Q: The target is an SCP2 domain-containing protein from Bacillales: MSQLNLMSEEWAAAFAAEANSGPDASRRQNVEENYWQWIEARKPNLNIVLGLAIKSDTDADLYSYFRIQEGVIVETWCDKGERRGEAQVVLGGTAEDWEELLRGPRNLSQNIMYRRLRLFQGNLHFFFRNIYYFAELLRQGMRVPAVVQTGAGNSAAEAAAGS

The starting design is an 89-residue minibinder: LEGLSNDEKFDVLIKRLRDAVEIAESIPKKDQDSLQKAFGVIFDILGQQVFKLKLSKEQKDQIIALYIRADKAFPSGEDDDSIPRFIAR

Predicted starting complex, target first:
């Protein structure tokens, strides 16, 4: 089973589909209804472009963008940051940060607290008022099987692992 | 918090939340990195603890009061979802 490259167009589309499907039934049942009601109350005001970024000191940054209309992702695209001015919120980290997110818990508030993800663009107040929406969006979207590109020229290893 | 009653959990939670809000209030407004970290703590407490408790109206009012304090600790900027702009016309 092949994994998608994080921040690729294919990954962003799969992320959007997964995020739009909503939380697992188990999670829905194990979290108090007030949490979900809080998220639902914010959705009418969630009409933004969200950017997710891999930031690098040595390589070009990679961005994926998600147009959100009333809490539903309706469009995605990717670049190296050229359209980041269209985003109201940009969250990002290094390649290593994203590798940890792919392996670990997807509690956004903790990732912010431990500086695994940072808010690179956006009104801090708006972001935190809506943090639980973003937390659930990331929790679902990061379930897409993905790898972070760490360098060029590893095609032979990928072909060998392709069974 | 294992073994504690709902009210005992609330008592621990409100103290932790108050302490976290005080830290956020102490951070210079230019220090975006520290502010993000501090607000991460506040919203982790809220999301992992508050939404797991059945709170009385009085307990909710206390949480709301601390949330309002935290809300005021954000740097000024895009507090533009306020109503005064419609009224000024």
């Amino acid at each position: 089973m092949s994994q998608l490259n994080l921040m690729s167009e294919e990954w962003a589309a799969a992320f959007a589909a997964e995020a739009n499907s909503g939380p697992d039934a188990s999670r829905r049942q194990n979290v108090e209804e007030n949490y979900w009601q809080w998220i639902e109350a914010r959705k009418p005001n969630l009409n933004i472009v969200l950017g997710l970024a891999i930031k690098s000191d040595t390589d070009a940054d990679l961005y994926s963008y998600f147009r959100i209309q009333e809490g539903v992702i309706v469009e995605t695209w990717c670049d190296k940051g050229e359209r980041r001015g269209e985003a109201q919120v940009v969250l990002g980290g290094t390649a290593e940060d994203w590798e940890e997110l792919l392996r670990g818990p997807r509690n956004l508030s903790q990732n912010i607290m431990y500086r695994r993800l940072r808010l690179f663009q956006g009104n801090l107040h708006f972001f935190f008022r809506n943090i639980y929406y973003f937390a659930e969006l990331l929790r679902q979207g990061m379930r897409v099987p993905a790898v972070v590109q760490t360098g060029a020229g590893n095609s032979a290893a990928e072909a060998a692992a392709g069974s | 918090l294992e073994g504690l009653s709902n009210d005992e959990k609330f008592d621990v939670l409100i103290k932790r939340l108050r302490d976290a809000v005080e830290i956020a209030e102490s951070i210079p407004k230019k220090d975006q990195d520290s502010l993000q970290k501090a607000f991460g703590v506040i919203f982790d407490i809220l999301g992992q603890q508050v939404f797991k408790l059945k709170l009385s109206k009085e307990q909710k009012d206390q949480i709301i009061a601390l949330y309002i304090r935290a809300d005021k600790a954000f740097p000024s900027g895009e507090d533009d979802d306020s109503i005064p702009r419609f009224i000024a016309r």

How does it sit on the target?

A: Mainly through helix 2. Binder F39 and F43 lie against target F128, and binder F51 meets target Y35, W38 and Y132. From helix 3, binder D71 forms a salt bridge with target R129. All structures and binding effects here come from computation rather than experiment.

Q: The first trial makes Q36W, F43Y and D44S in binder helix 2. What happens?

A: Together they are expected to hurt badly. W36 reaches hydrophobic target residues, including I112 and F127, but gives up glutamine's hydrogen bond to target R115. The binder shifts, with position 43 losing target F128 and position 44 its hydrogen bond to target N107. The parent sequence, meaning the best design so far, is unchanged.

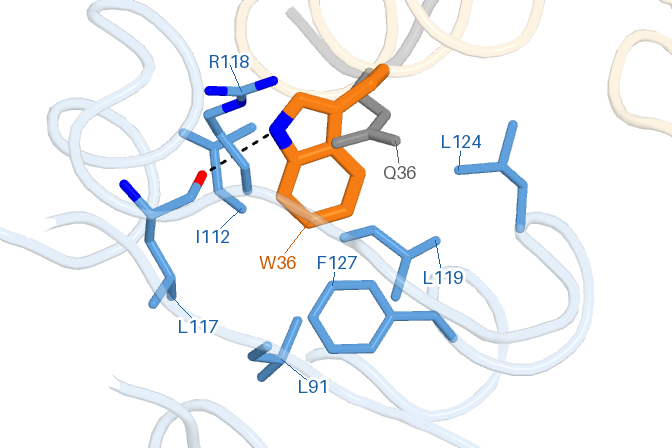
Q36W, with the old side chain gray, the new one orange, and target residues, including I112, L124 and F127, blue. Here and below, any dashes link polar atoms that lie close in one sampled model; only those that persist from model to model count as bonds in the text.

Q: What about G47F, in the same helix?

A: It is expected to hurt severely. G47's backbone hydrogen-bonds to target Y132, and the mutant cannot be placed reliably. So close an approach probably leaves no room for a ring.

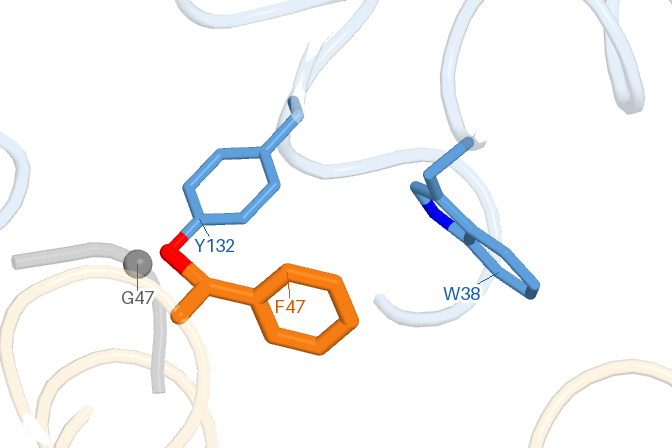
G47F beside target W38 and Y132.

Q: And K37Q and K52H in helix 2, with P75F in a loop?

A: These are expected to hurt greatly. Q37 gains hydrogen bonds to target M113 and R115, H52 meets target V31, and position 75 moves from target L124 to H125. However, binder D33 loses its salt bridge to target R115. No single mutation can be blamed.

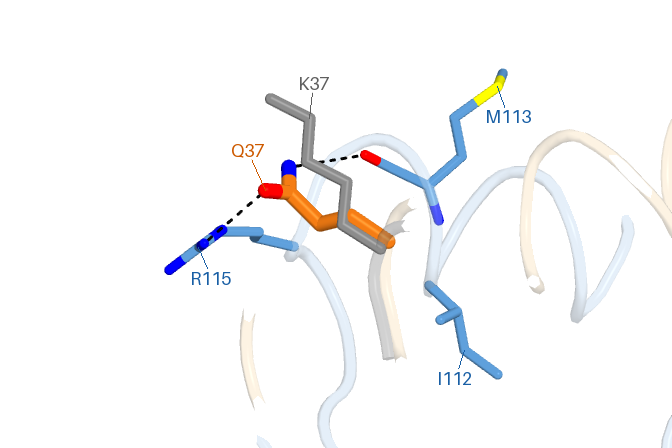
K37Q with target I112, M113 and R115.

Q: How does F43V fare with the loop mutation E78Y?

A: The pair is expected to hurt a great deal, and no dependable pose emerges. F43 rests on target F128, I131 and Y132, whereas E78 only grazes target N123. Valine may be too short to cover that hydrophobic patch.

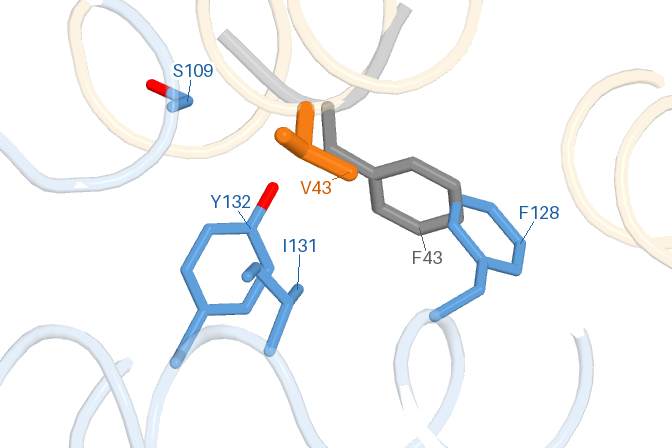
F43V near target F128, I131 and Y132.

Q: What about F43Y with E78D?

A: This is expected to help, and both enter the parent sequence. Y43 keeps phenylalanine's contacts and adds target W38, while D78 only brushes target H125. Broader aromatic packing may explain the gain, though neither mutation is isolated. F43Y also appears in the first trial, so its company matters.

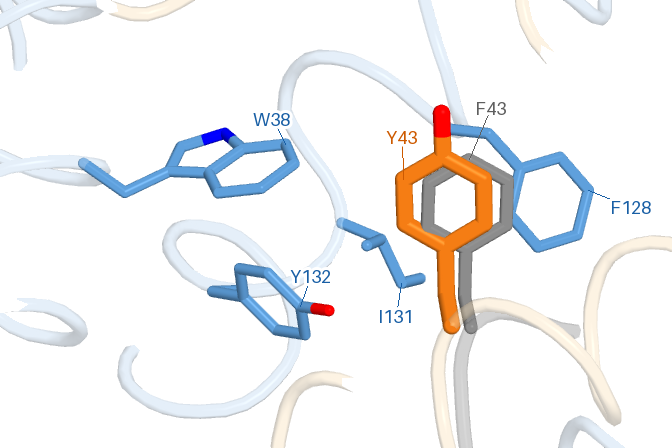
F43Y among target W38, F128, I131 and Y132.

Q: From that parent, what do Y43L and the loop mutation G77H do?

A: They are expected to hurt sharply, leaving the binder's placement uncertain. Leucine removes the ring lying against target W38 and F128, and histidine adds bulk near target N123 and H125. Either could be responsible.

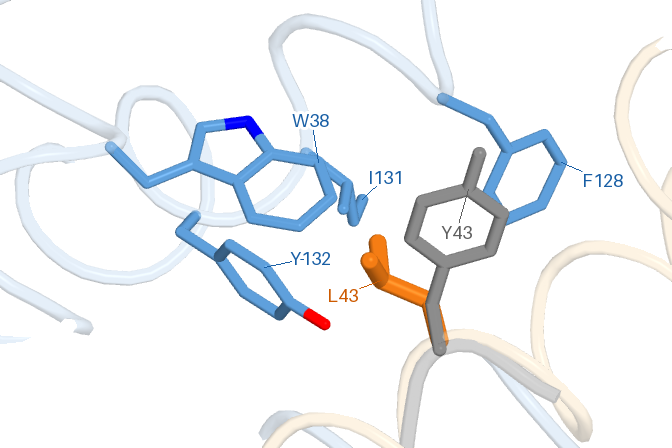
Y43L laid onto the earlier pose, with target W38, F128, I131 and Y132.

Q: How about L35F and F51L in helix 2, with F86L in helix 4?

A: The set is expected to hurt heavily. L51 keeps target W38 but loses Y35 and Y132, L86 no longer sits firmly on target N34 and W38, and F35 scarcely reaches target L124. The aromatic patch around target W38 seems to prefer rings.

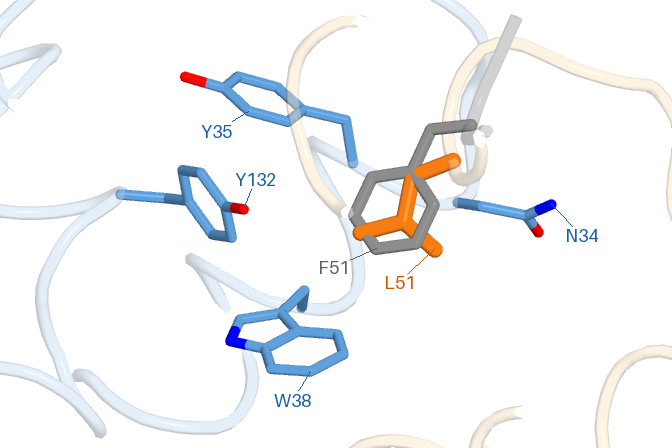
F51L with target N34, Y35, W38 and Y132.

Q: And G47R and Q48S in helix 2, plus D71G?

A: They are expected to hurt badly, with no trustworthy pose. Q48 has little contact to lose, but arginine may crowd target Y132, and G71 lacks the carboxylate that engages target H125 and R129. Glycine also tends to weaken helices.

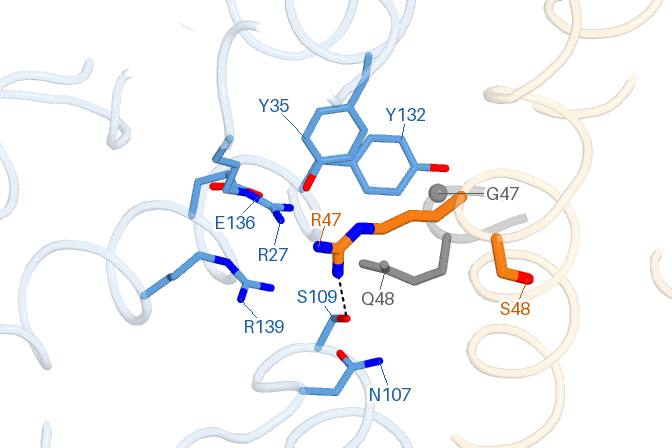
G47R and Q48S near target S109, Y132 and R139.

Q: What of D44F and D71E, with F74Y in a loop?

A: These are expected to hurt greatly. F44 loses aspartate's hydrogen bond to target S109. E71 still pairs with target R129 but releases H125, while Y74 gains a backbone hydrogen bond to target H125 and leaves F128. Binder Y43 also stops packing against target I131 and Y132.

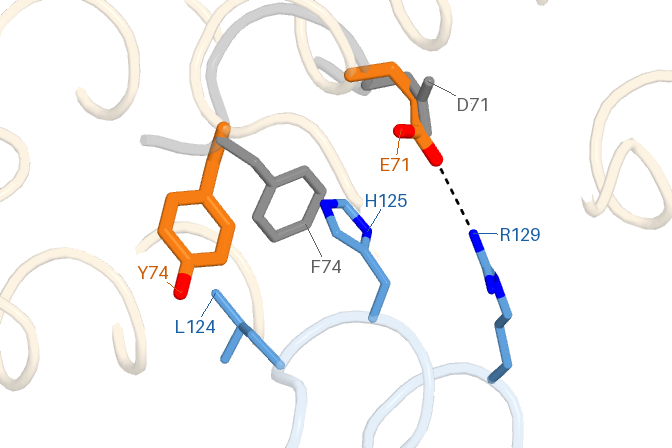
F74Y and D71E with target L124, H125 and R129, the old binder laid onto the new pose.

Q: What about D81N in a loop and P84L in helix 4?

A: They are expected to make little difference, so the parent sequence stays. Neither new residue holds a contact. P84's packing against target W38 disappears, but binder I83 now meets that residue, perhaps compensating.

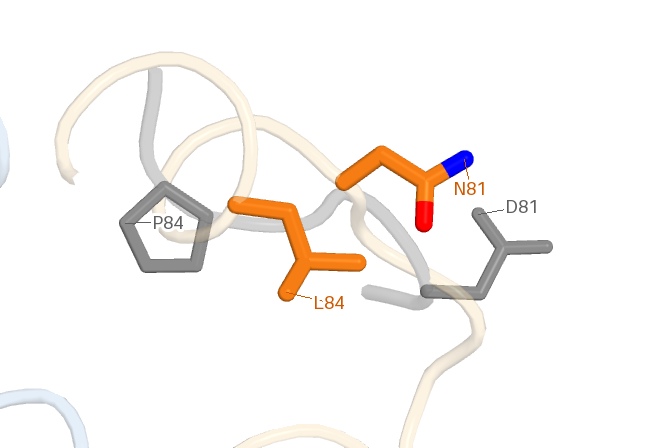
D81N and P84L, the old binder laid onto the new pose, with no target residue close enough to draw.

Q: And D44S by itself?

A: It is expected to hurt. D44 hydrogen-bonds to target S109, whereas serine only skims target Q110. The shorter, uncharged side chain probably cannot sustain that bond.

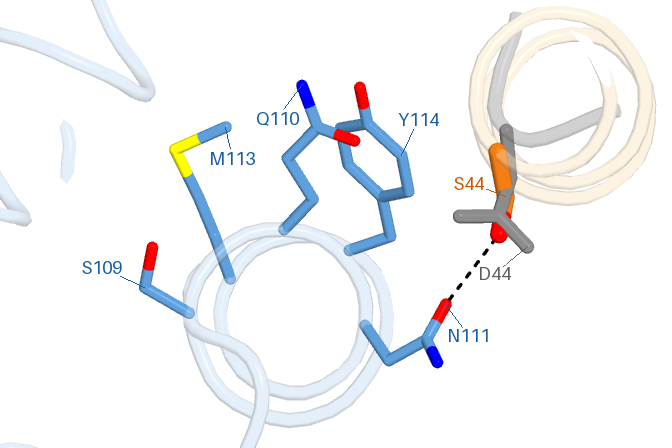
D44S near target S109, Q110 and M113.

Q: How do D33N and F39W in helix 2 fare with F86Y?

A: They are expected to hurt severely, and the complex cannot be modelled with confidence. N33 lacks the charge for D33's salt bridges to target R115 and R118. The larger side chains at 39 and 86 might also fit poorly against target F128 and W38, respectively.

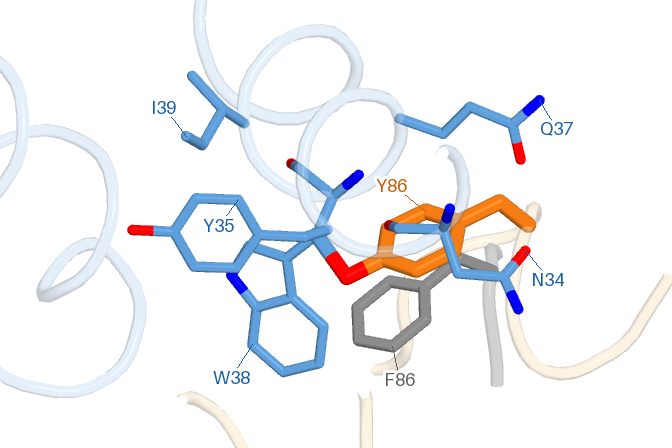
F86Y beside target N34, Q37 and W38.

Q: What about Y43W, with Y67N in helix 3?

A: This pair is expected to hurt a great deal, again without a reliable pose. Both tyrosines lean on target W38. Tryptophan may be too bulky at 43, or asparagine too small and polar at 67.

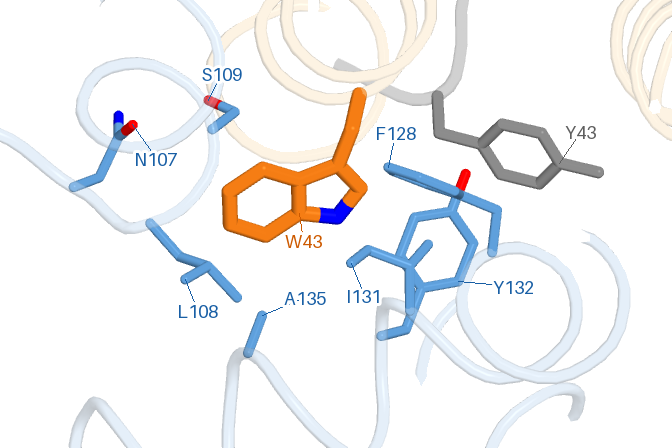
Y43W with target F128, I131 and Y132.

Q: And A73E alone, in helix 3?

A: It is expected to hurt badly. Neither side chain holds a target contact, so local contacts do not explain it. Elsewhere, binder L35 loses target L124 and binder Q36 its hydrogen bond to target L119, suggesting an indirect effect.

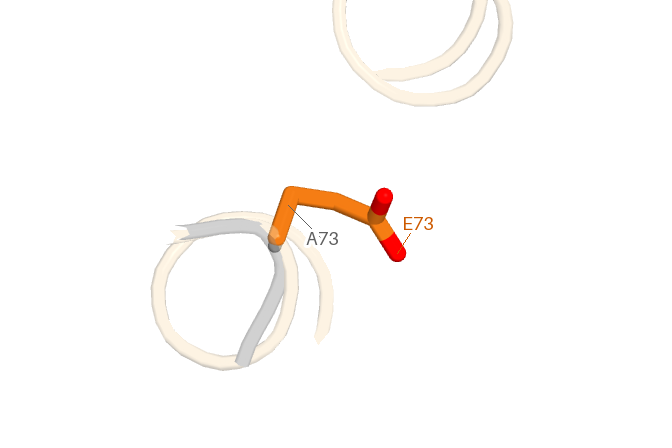
A73E, with no target residue close enough to draw.

Q: What does A70F do in that helix?

A: It is expected to help, and joins the parent sequence. Alanine has no stable contact, while F70 lies against target H125. The pose shifts, bringing binder F39 and Y43 onto that histidine too. Surrounding it with rings apparently outweighs binder Q36's lost hydrogen bonds to the target backbone.

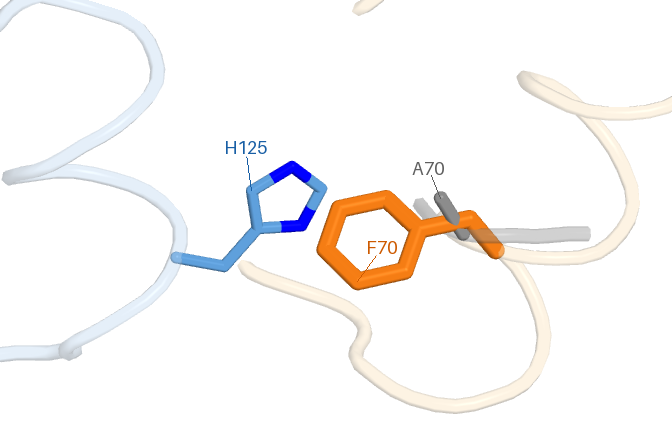
A70F with target H125, the old binder laid onto the new pose.

Q: How about Q32E, Q36Y and Q49L, all in helix 2?

A: Together they are expected to help, and all are carried forward. Y36 keeps target L124 and F128 and adds Y114 and F127. E32 gives up target L119 and L124, and position 49 has no lasting contact either way. A ring among target aromatics plausibly helps, but this trial cannot assign the credit.

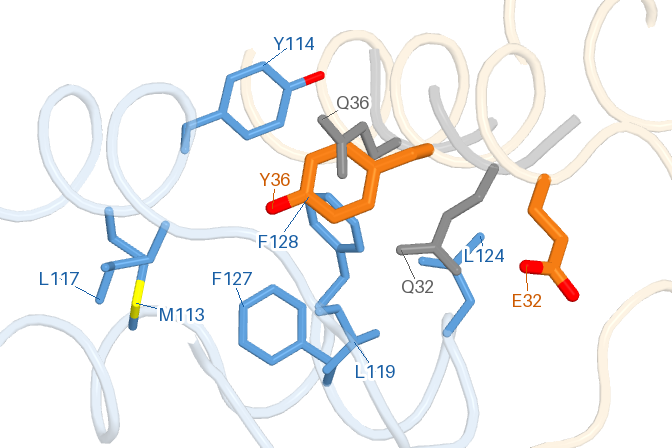
Q36Y and Q32E with target Y114, L119, L124, F127 and F128.

Q: And Y43Q and F86E, with R89Q at the binder's C-terminus?

A: They are expected to hurt greatly. Q43 keeps target F128 but loses W38, H125 and R129. E86 keeps target W38 and gains R42 but loses N34, Q37 and A41, while Q89 drops a hydrogen bond to target N34. Binder D71's salt bridge also goes. Polar side chains seem poor substitutes for these rings.

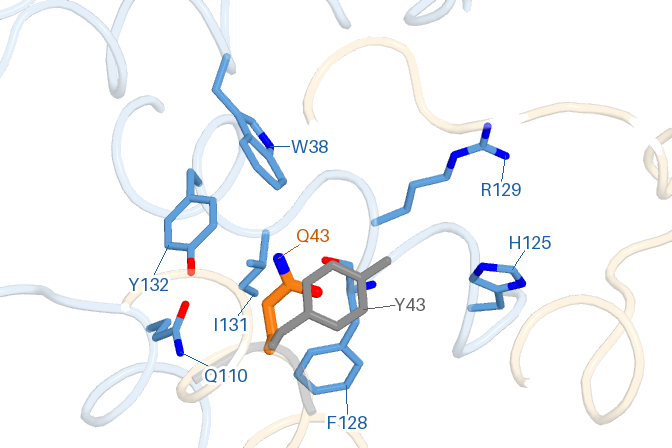
Y43Q among target W38, H125, F128, R129 and Y132.

Q: Which design is best overall?

A: The one carrying Q32E, Q36Y, F43Y, Q49L, A70F and E78D. It is predicted to be far better than the start, with a confidently modelled interface.

Its sequence is: LEGLSNDEKFDVLIKRLRDAVEIAESIPKKDEDSLYKAFGVIYDILGQLVFKLKLSKEQKDQIIALYIRFDKAFPSGDDDDSIPRFIAR

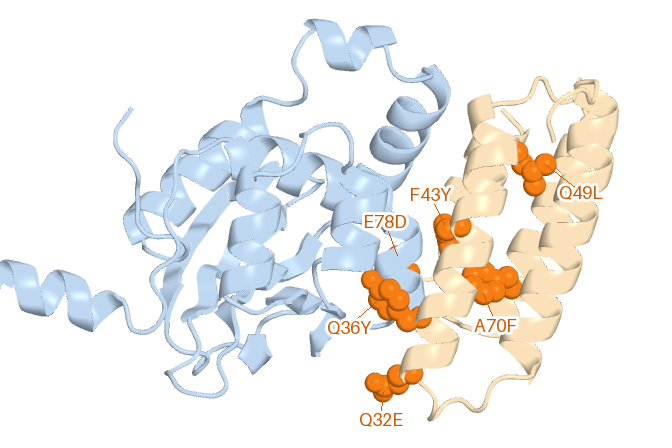
The final complex, with the target pale blue, the binder pale orange, and side chains that differ from the start as orange spheres.

Q: What does this target want from a binder?

A: The predictions favor aromatic side chains over two patches. Binder Y36, F39 and F70 cover the region of target L124, H125 and F128, while binder F51 and F86 cover target W38 and its neighbors. Binder Y43 links the two.

They also favor acidic partners for the target's arginines. In the final model, binder D71 and D78 pair with target R129, and binder D78 and D80 with target R42.

On the binder, single mutations support phenylalanine at 70 and argue against a bulky ring at 47, serine in place of D44, and glutamate at 73. Replacing Y43 with valine, leucine, glutamine or tryptophan, removing the rings at 51 and 86, or altering D71 also looks unfavorable, though that evidence comes only from combined mutations.